Q: What is the target, and where does the binder sit?

A: It is a bacterial periplasmic heavy metal sensor. The site is mostly helical, with a loop near the start of the chain alongside. The structures and outcomes discussed here are all computed predictions about the interface, not measurements.

Q: Here is the target sequence: MKRALGIALALAVLGSGAASQQPSPGPGGPPGAPRPEDPLARFLFPPELVMQQQRAIGLKPEQRTTITRVIQEFQTKVLDLQWQMQDETQRLTELLDKPTVDQTAALAQIDKLLAVERDVKRAHIGLLIQIKNNLTADQQARLRQVSSP

And here is the starting 64-residue minibinder: SKSEELKELYAEFFRFFYEMIANFDEIRPEFGGDEKKARRAFTALYEKMNSLFIELMWEVAEEE

In silico complex, binder last:
């Protein structure tokens, strides 16, 4: 159970990066065609789109440097959260590995897992906001025009 | 495309890295049982790999 639970959560982060509640780290997620299932996604610009359109929007070197740094900071934060997720999952498996389970303690431990998941979502949205705020209004307008079907 | 192939390779490394985290107890003896040292080593490796992939993504995306 504990290995399967931890692996399943890690795979959900990897395998569902574009569509999941858990963000993909950086430009390495397994993307298919865009799937804007998140109602907020149309207001934000994923790093991949900015990279693909860098020439078309006139991206400056200092903007590229800033975007690279915030992606790296995000990826480091996600790794720290994955270590926390593993630690809190281990504590939950210890509570559940008994013939009689203390429900109050187990549900309190679930709340800690939920807090880590919340922090992952906040980190991902924060990254996208930082990228957007690094772009000019004209650059953003060009990105919306190119990504329009 | 090269961009899609690079993303797939990164996803494989990312999955491998998270599987190592999930199985940390099995790899801990390789670091003398020092959990903090092992976590620092994995963090350093993860950061180097991510930095490489980010720079490659910039270059590959520009070429396409």
């Amino acid at each position: 159970m504990k290995r399967a639970l931890g692996i399943a959560l890690a795979l959900a982060v990897l395998g569902s990066g574009a569509a999941s509640q858990q963000p993909s780290p950086g430009p390495g997620g397994p993307p298919g065609a865009p799937r804007p299932e998140d109602p907020l996604a149309r207001f934000l610009f994923p790093p991949e789109l900015v990279m693909q359109q860098q020439r078309a929007i006139g991206l400056k070197p200092e903007q590229r440097t800033t975007i690279t740094r915030v992606i790296q900071e995000f990826q480091t934060k996600v790794l720290d959260l994955q270590w926390q997720m593993q630690d809190e999952t281990q504590r939950l498996t210890e509570l559940l590995d008994k013939p009689t389970v203390d429900q109050t303690a187990a549900l309190a431990q679930i709340d800690k897992l939920l807090a880590v998941e919340r922090d992952v979502k906040r980190a991902h949205i924060g990254l996208l906001i930082q990228i957007k705020n690094n772009l000019t209004a004209d650059q953003q307008a060009r990105l919306r025009q190119v990504s329009s079907p | 495309s090269k961009s899609e192939e690079l993303k797939e390779l990164y996803a494989e490394f990312f999955r491998f890295f998270y599987e190592m985290i999930a199985n940390f107890d099995e790899i801990r003896p390789e670091f003398g049982g020092d959990e903090k040292k092992a976590r620092r080593a994995f963090t350093a490796l993860y950061e180097k790999m991510n930095s490489l992939f980010i720079e490659l993504m910039w270059e590959v995306a520009e070429e396409e």

What happens if the binder's Arg15 goes to Leu and Arg39 to Lys?

A: Arg15, in helix 1, has no steady target contact. Arg39, in helix 2, rests against target Trp83 and forms a salt bridge with Asp87. The design ranks about the same, so the start remains the incumbent, the best design so far. Lys39 keeps the packing and positive charge but loses the bridge, which seems dispensable here.

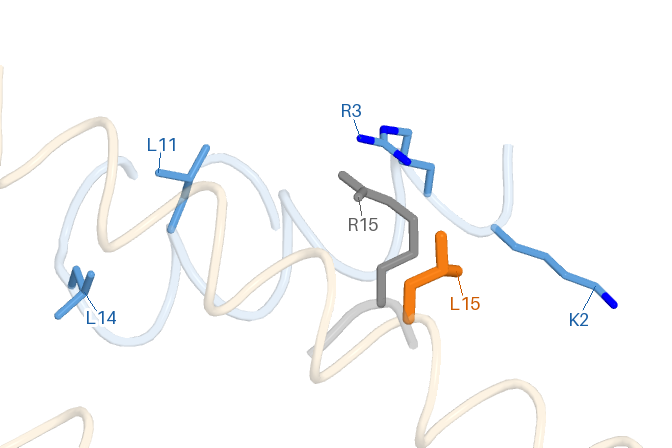
Arg15 to Leu near target Leu11 and Leu14, with the old side chain gray, the new one orange and target residues blue. Each close-up shows one of several predicted models, with close polar atoms joined by dashes; the text counts only contacts that most of the models share.

Q: What about Tyr10 to Arg and Met57 to Ala?

A: Tyr10, in helix 1, hydrogen-bonds to target Gln75; Met57, in helix 2, lies against target Met51. Predicted affinity is essentially unchanged. Arg10 loses the bond, while the smaller Ala57 still reaches Met51.

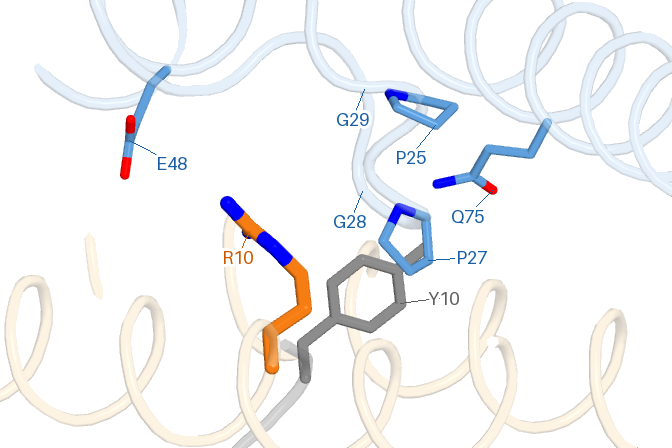
Tyr10 to Arg, with target Glu48 and Gln75.

Q: And Tyr10 to Phe, Asn50 to Ala and Glu55 to Arg?

A: Tyr10 and Asn50 hydrogen-bond to target Gln75, and Glu55 pairs with target Arg64. The predicted effect is neutral. Those polar links disappear, but Ala50 still touches Gln75, and binder Glu62 takes up a salt bridge to Arg64, perhaps compensating.

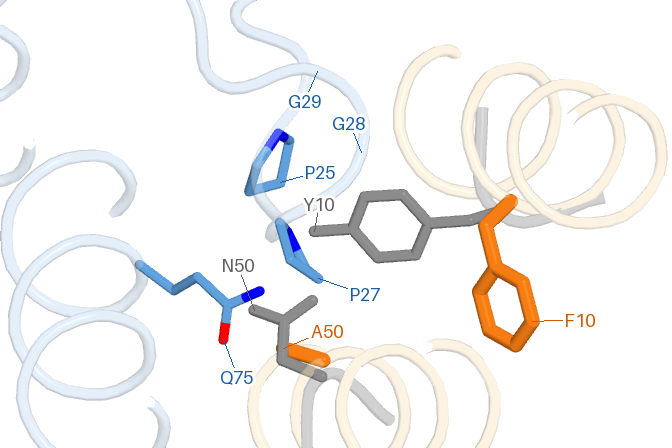
Tyr10 to Phe and Asn50 to Ala, with target Gln75.

Q: How do Glu4 to Leu and Ala61 to Arg fare?

A: Glu4 has no regular partner; Ala61, late in helix 2, sits against target Met51 and Gln52. The ranking holds level. Arg61 approaches the like-charged target Arg55, and binder Glu62 loses its bridge to that residue, at no evident cost.

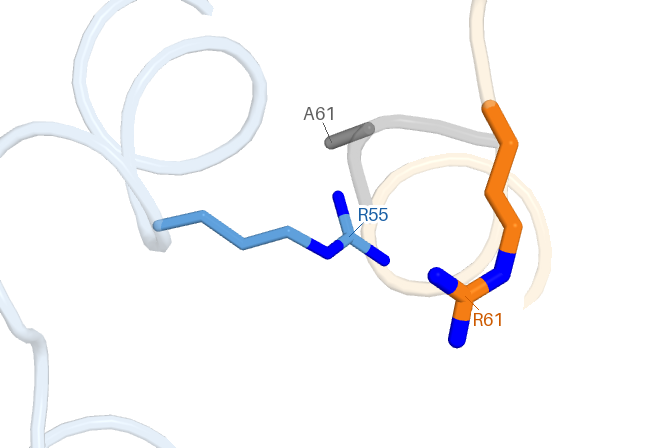
Ala61 to Arg near target Arg55, with the old binder laid onto the new pose.

Q: What about Phe14 to Trp, Trp58 to Gln and Ala61 to Leu?

A: Phe14 has no steady contact, and Ala61 meets target Met51 and Gln52. Trp58 nestles among target Met51, Gln54, Leu59, Arg64 and Ile67, with a hydrogen bond to Thr68 and a backbone one to Gln54. The design ranks far worse. No reliable pose emerges. Losing the large ring at 58 is a plausible cause, though that substitution is not isolated.

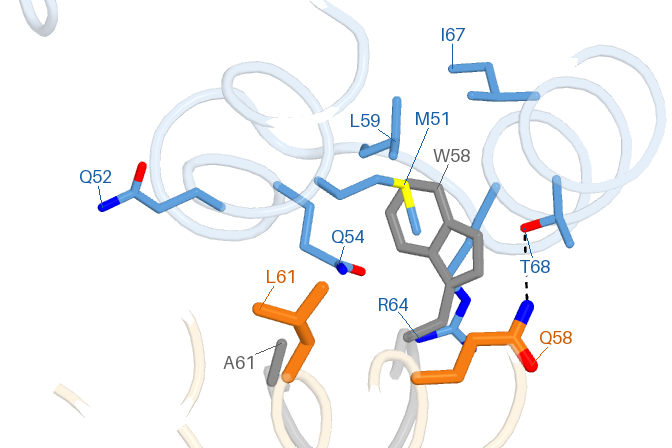
Trp58 to Gln and Ala61 to Leu, with target Met51, Gln54 and Ile67.

Q: And Phe17 to Leu with Ala61 to Gln?

A: Phe17 lacks a steady partner, while Ala61 touches target Met51 and Gln52. The calculation has no clear preference. Gln61 keeps that packing and adds hydrogen bonds to target Glu48 and Gln52, which may merely replace bonds to water.

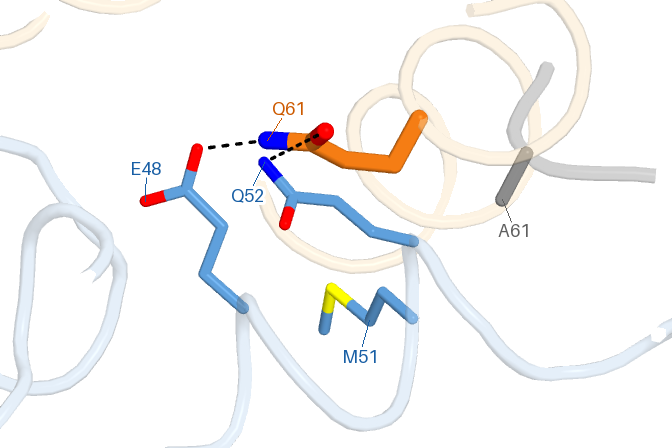
Ala61 to Gln, with target Glu48, Met51 and Gln52.

Q: What comes of Phe24 to Leu and Glu26 to Tyr?

A: Phe24, in helix 1, leans on target Trp83; Glu26 makes no lasting contact. Predicted affinity stays about the same. Leu24 loses Trp83, Tyr26 grazes target Arg3, and binder Arg39 gains a possibly offsetting hydrogen bond to target Gln86.

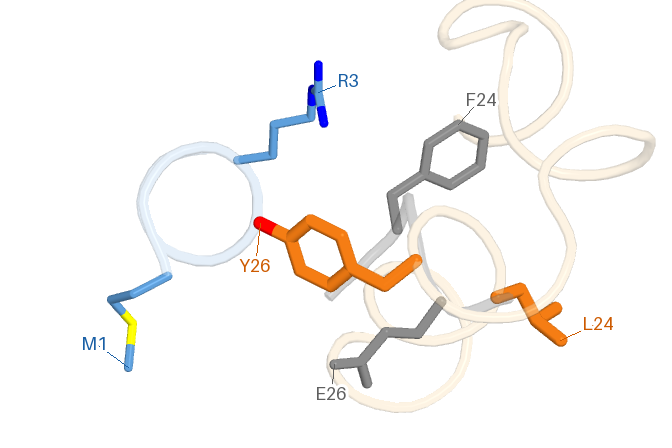
Glu26 to Tyr and Phe24 to Leu, with target Met1 and Arg3 and the old binder overlaid on the new pose.

Q: What about Arg15 to His and Trp58 to Tyr?

A: Arg15 has no steady partner, whereas Trp58 covers the patch around target Met51, Leu59 and Ile67. This is a predicted loss. Tyr58 retains the hydrogen bonds but no longer reaches Leu59 or Ile67, suggesting that tryptophan's broader nonpolar surface matters.

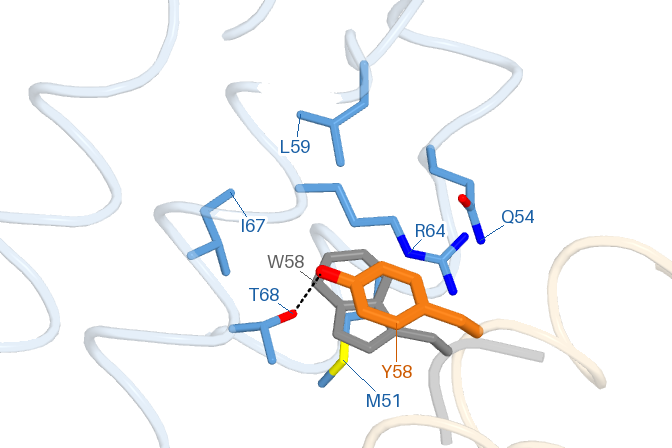
Trp58 to Tyr, with target Met51, Leu59, Ile67 and Thr68.

Q: And Lys7 to Ala, Phe14 to Gln and Ile54 to Thr?

A: Lys7 forms a salt bridge with target Glu48, Phe14 has no steady contact, and Ile54 lies against target Thr68, Ile71 and Gln72. The design ties with the incumbent, still the starting sequence. The bridge goes, Gln14 finds no partner and Thr54 only brushes the target. The contacts do not explain why this is tolerated.

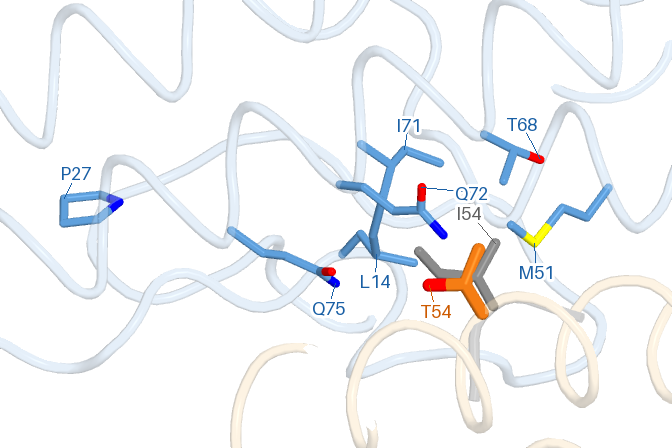
Ile54 to Thr, with target Thr68, Ile71 and Gln72.

Q: How about Ile21 to Phe and Ala61 to Gly?

A: Ile21, in helix 1, touches target Trp83 and Gln86; Ala61 touches target Met51 and Gln52. The design ranks better and becomes the incumbent. Phe21 spreads across target Leu79, Gln82 and Trp83, and binder Phe42 also reaches Leu79, while Gly61 makes only glancing contact. Fuller aromatic packing is the likely reason, although the substitutions are not separated.

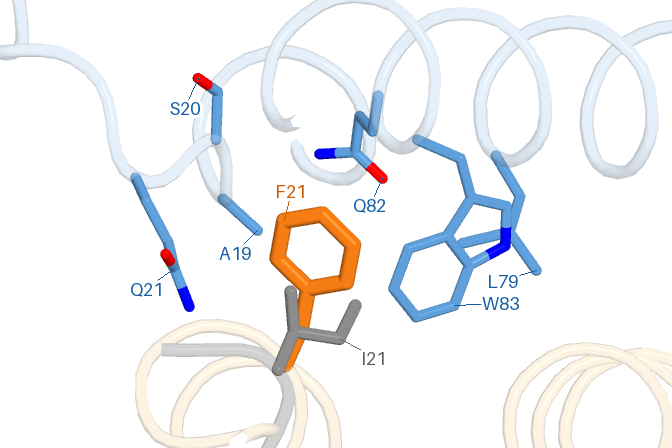
Ile21 to Phe, with target Leu79, Gln82 and Trp83 and the old binder overlaid on the new pose.

Q: From there, what about Phe14 to Asp and Arg39 to Val?

A: Phe14 now rests on target Leu11 and Gly15, and Arg39 still engages target Trp83 and Asp87. Predicted affinity is far lower. Asp14 has no steady contact, and Val39 keeps Trp83 without the bridge. A charge beside the greasy loop may be costly, as may removing the positive charge near Asp87.

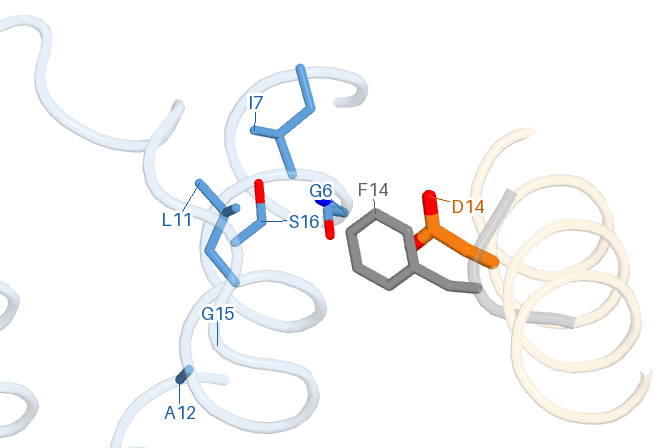
Phe14 to Asp, with target Leu11, Ala12 and Gly15.

Q: And Thr43 to Met with Trp58 to Ile?

A: Thr43, in helix 2, touches target Leu79, and Trp58 occupies its patch around target Met51 and Ile67. The calculation strongly disfavors the design. It yields no dependable pose. Isoleucine lacks tryptophan's breadth and ring hydrogen-bond donor, so hydrophobicity alone may be insufficient, though Met43 could contribute.

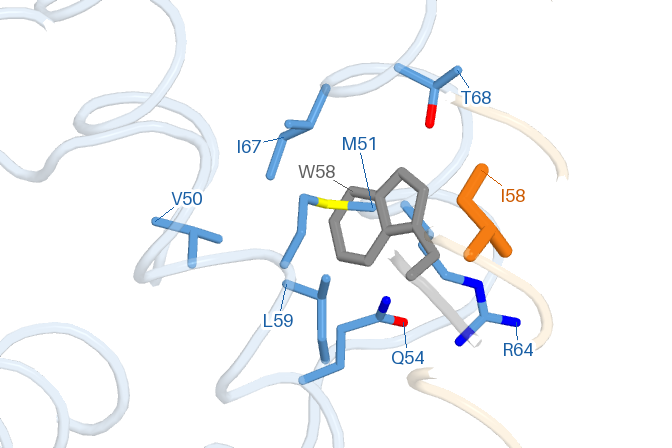
Trp58 to Ile, with target Met51, Leu59, Arg64 and Ile67.

Q: What do Arg39 to Gln and Glu47 to Lys do?

A: Arg39 contacts target Trp83 and Asp87, and Glu47 hydrogen-bonds to target Thr76. The predicted effect is negative. Gln39 keeps only Trp83, Lys47 skims Thr76, and binder Phe21 slips off target Leu79 and Gln82. Since lysine is tolerated at 39 without a bridge, positive charge there may matter more than the bridge itself.

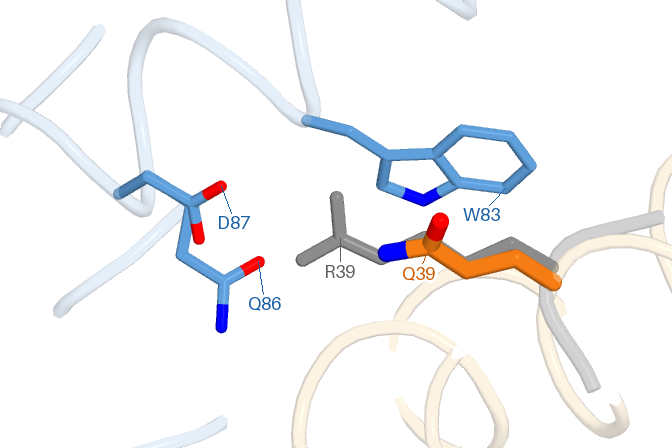
Arg39 to Gln, with target Trp83, Gln86 and Asp87.

Q: What about Phe14 to Gln and Ser51 to Ala?

A: Phe14 lies on target Leu11 and Gly15; Ser51 hydrogen-bonds to target Gln72. The result is a predicted gain, and both substitutions carry forward. Gln14 lightly touches target Leu11 and Ala12, Ala51 grazes Gln72, and binder Ile54 regains its packing there. Alanine may favor the helix, but the contacts offer no clear explanation.

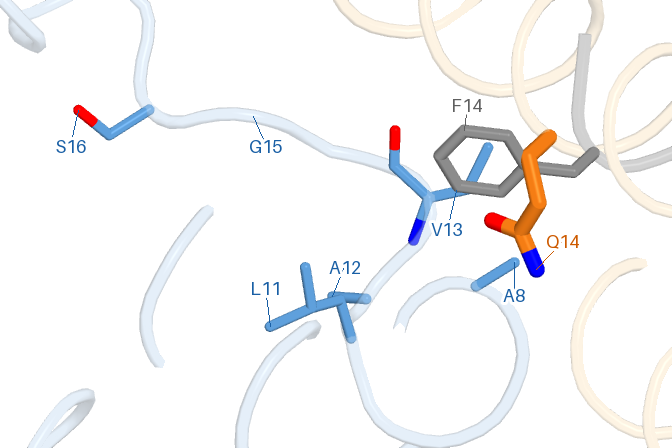
Phe14 to Gln, with target Leu11, Ala12 and Gly15.

Q: And Tyr10 to Arg, Thr43 to Asn and Glu47 to Asn?

A: Tyr10 now only brushes target Leu11 and Gln75, Thr43 meets target Leu79, and Glu47 bonds to target Thr76. Predicted affinity is higher, making this the incumbent. Asn43 keeps Leu79 and adds a hydrogen bond to target Trp83. Arg10 grazes target Val13 and Leu14, and Asn47 scarcely meets Thr76. The new bond may help, but cannot be credited alone.

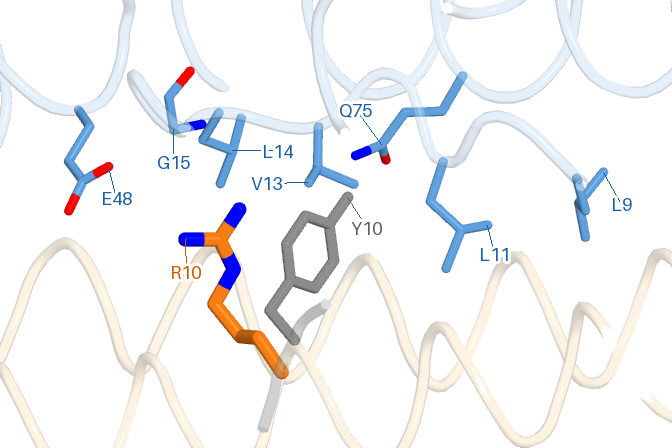
Tyr10 to Arg, with target Leu11, Val13, Leu14 and Gln75.

Q: How do Leu6 to Phe and Ile54 to Thr fare?

A: Leu6 has no steady contact; Ile54 sits against target Thr68, Ile71 and Gln72. The design ranks worse. Phe6 finds no partner, and the smaller, polar Thr54 touches only lightly. Lost packing is plausible, but Thr54 is tolerated in the earlier combination, so the surrounding sequence or Phe6 may matter.

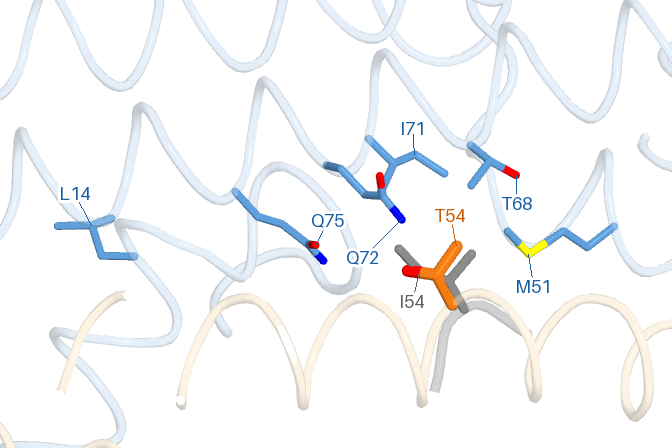
Ile54 to Thr, with target Thr68, Ile71, Gln72 and Gln75.

Q: What about Phe13 to Lys and Tyr18 to Glu?

A: Phe13 lacks a regular partner, and Tyr18 rests on target Leu9. There is no appreciable predicted change, so the incumbent stays. Glu18 loses Leu9 and Lys13 brushes target Gln75, while binder Lys2 and Leu6 pick up target Gln52, perhaps balancing the loss.

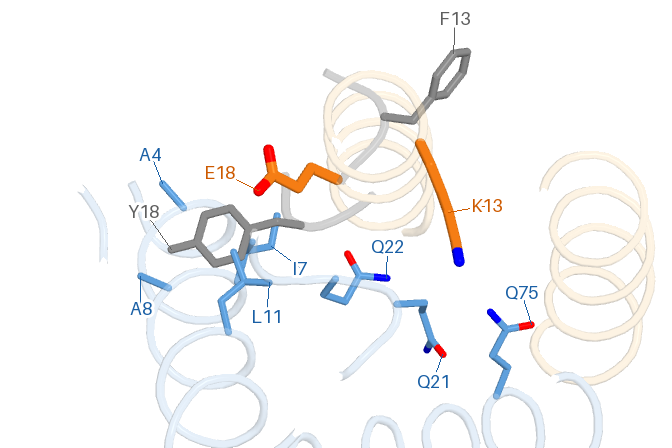
Tyr18 to Glu and Phe13 to Lys, with target Ala8, Leu11 and Gln75.

Q: And Gln14 to Lys with Phe17 to Leu?

A: Gln14 grazes target Leu11 and Val13, and Phe17 just reaches target Leu9. The predicted loss is large. Lys14 skims Val13, Leu17 has no steady contact, and binder Phe42 loses target Leu79. Because Leu17 is tolerated earlier, and Asp14 also accompanies a large loss, charge at 14 is the likelier cause.

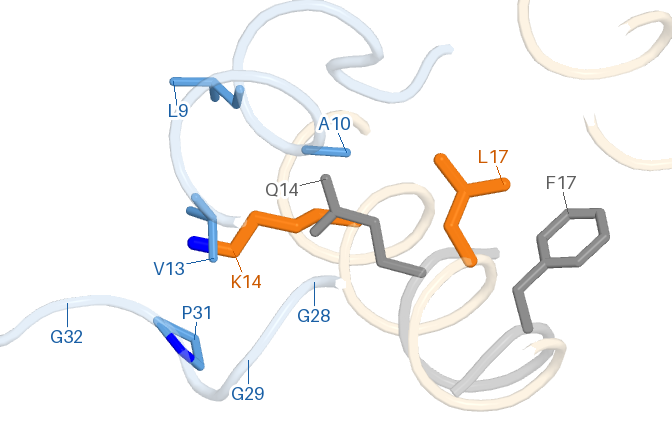
Gln14 to Lys and Phe17 to Leu, with target Leu9 and Val13.

Q: Which design is best overall?

A: The one carrying Arg10, Gln14, Phe21, Asn43, Asn47, Ala51 and Gly61. It ranks far better than the start and has a confidently predicted interface. Its sequence is: SKSEELKELRAEFQRFFYEMFANFDEIRPEFGGDEKKARRAFNALYNKMNALFIELMWEVGEEE

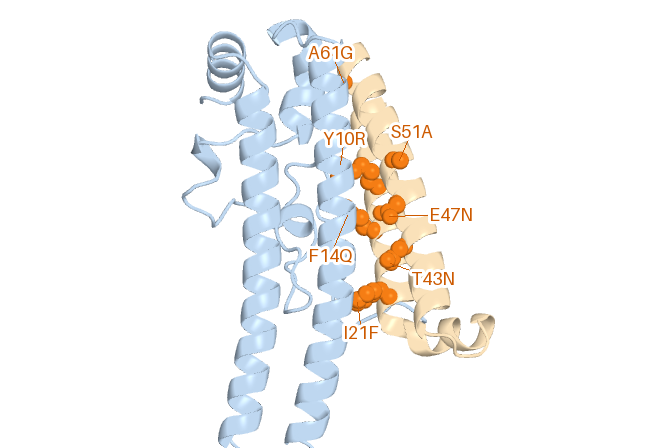
The final complex, with the target pale blue, the binder pale orange and side chains that differ from the start as orange spheres.

Q: What does this target want from a binder?

A: The predictions favor aromatic packing at both ends of the helical site. At one end, binder Trp58 reaches target Leu59 and Ile67 while bonding to Thr68; every design replacing it ranks worse. At the other, binder Phe21, Phe24 and Phe42 gather around target Trp83, although leucine is tolerated at 24. Binder Asn43 offers that ring a hydrogen bond, and a positive side chain at 39 appears to suit target Asp87. Between the ends, the best design keeps nonpolar Ile54 against target Ile71.

Binder positions 10 and 61 accept varied side chains, and several polar contacts can go without a predicted penalty. With the caution that these substitutions come in combinations, the calculation favors avoiding a smaller residue at binder position 58, a neutral one at 39, and either charge at 14, where uncharged glutamine sits acceptably beside the target's nonpolar loop.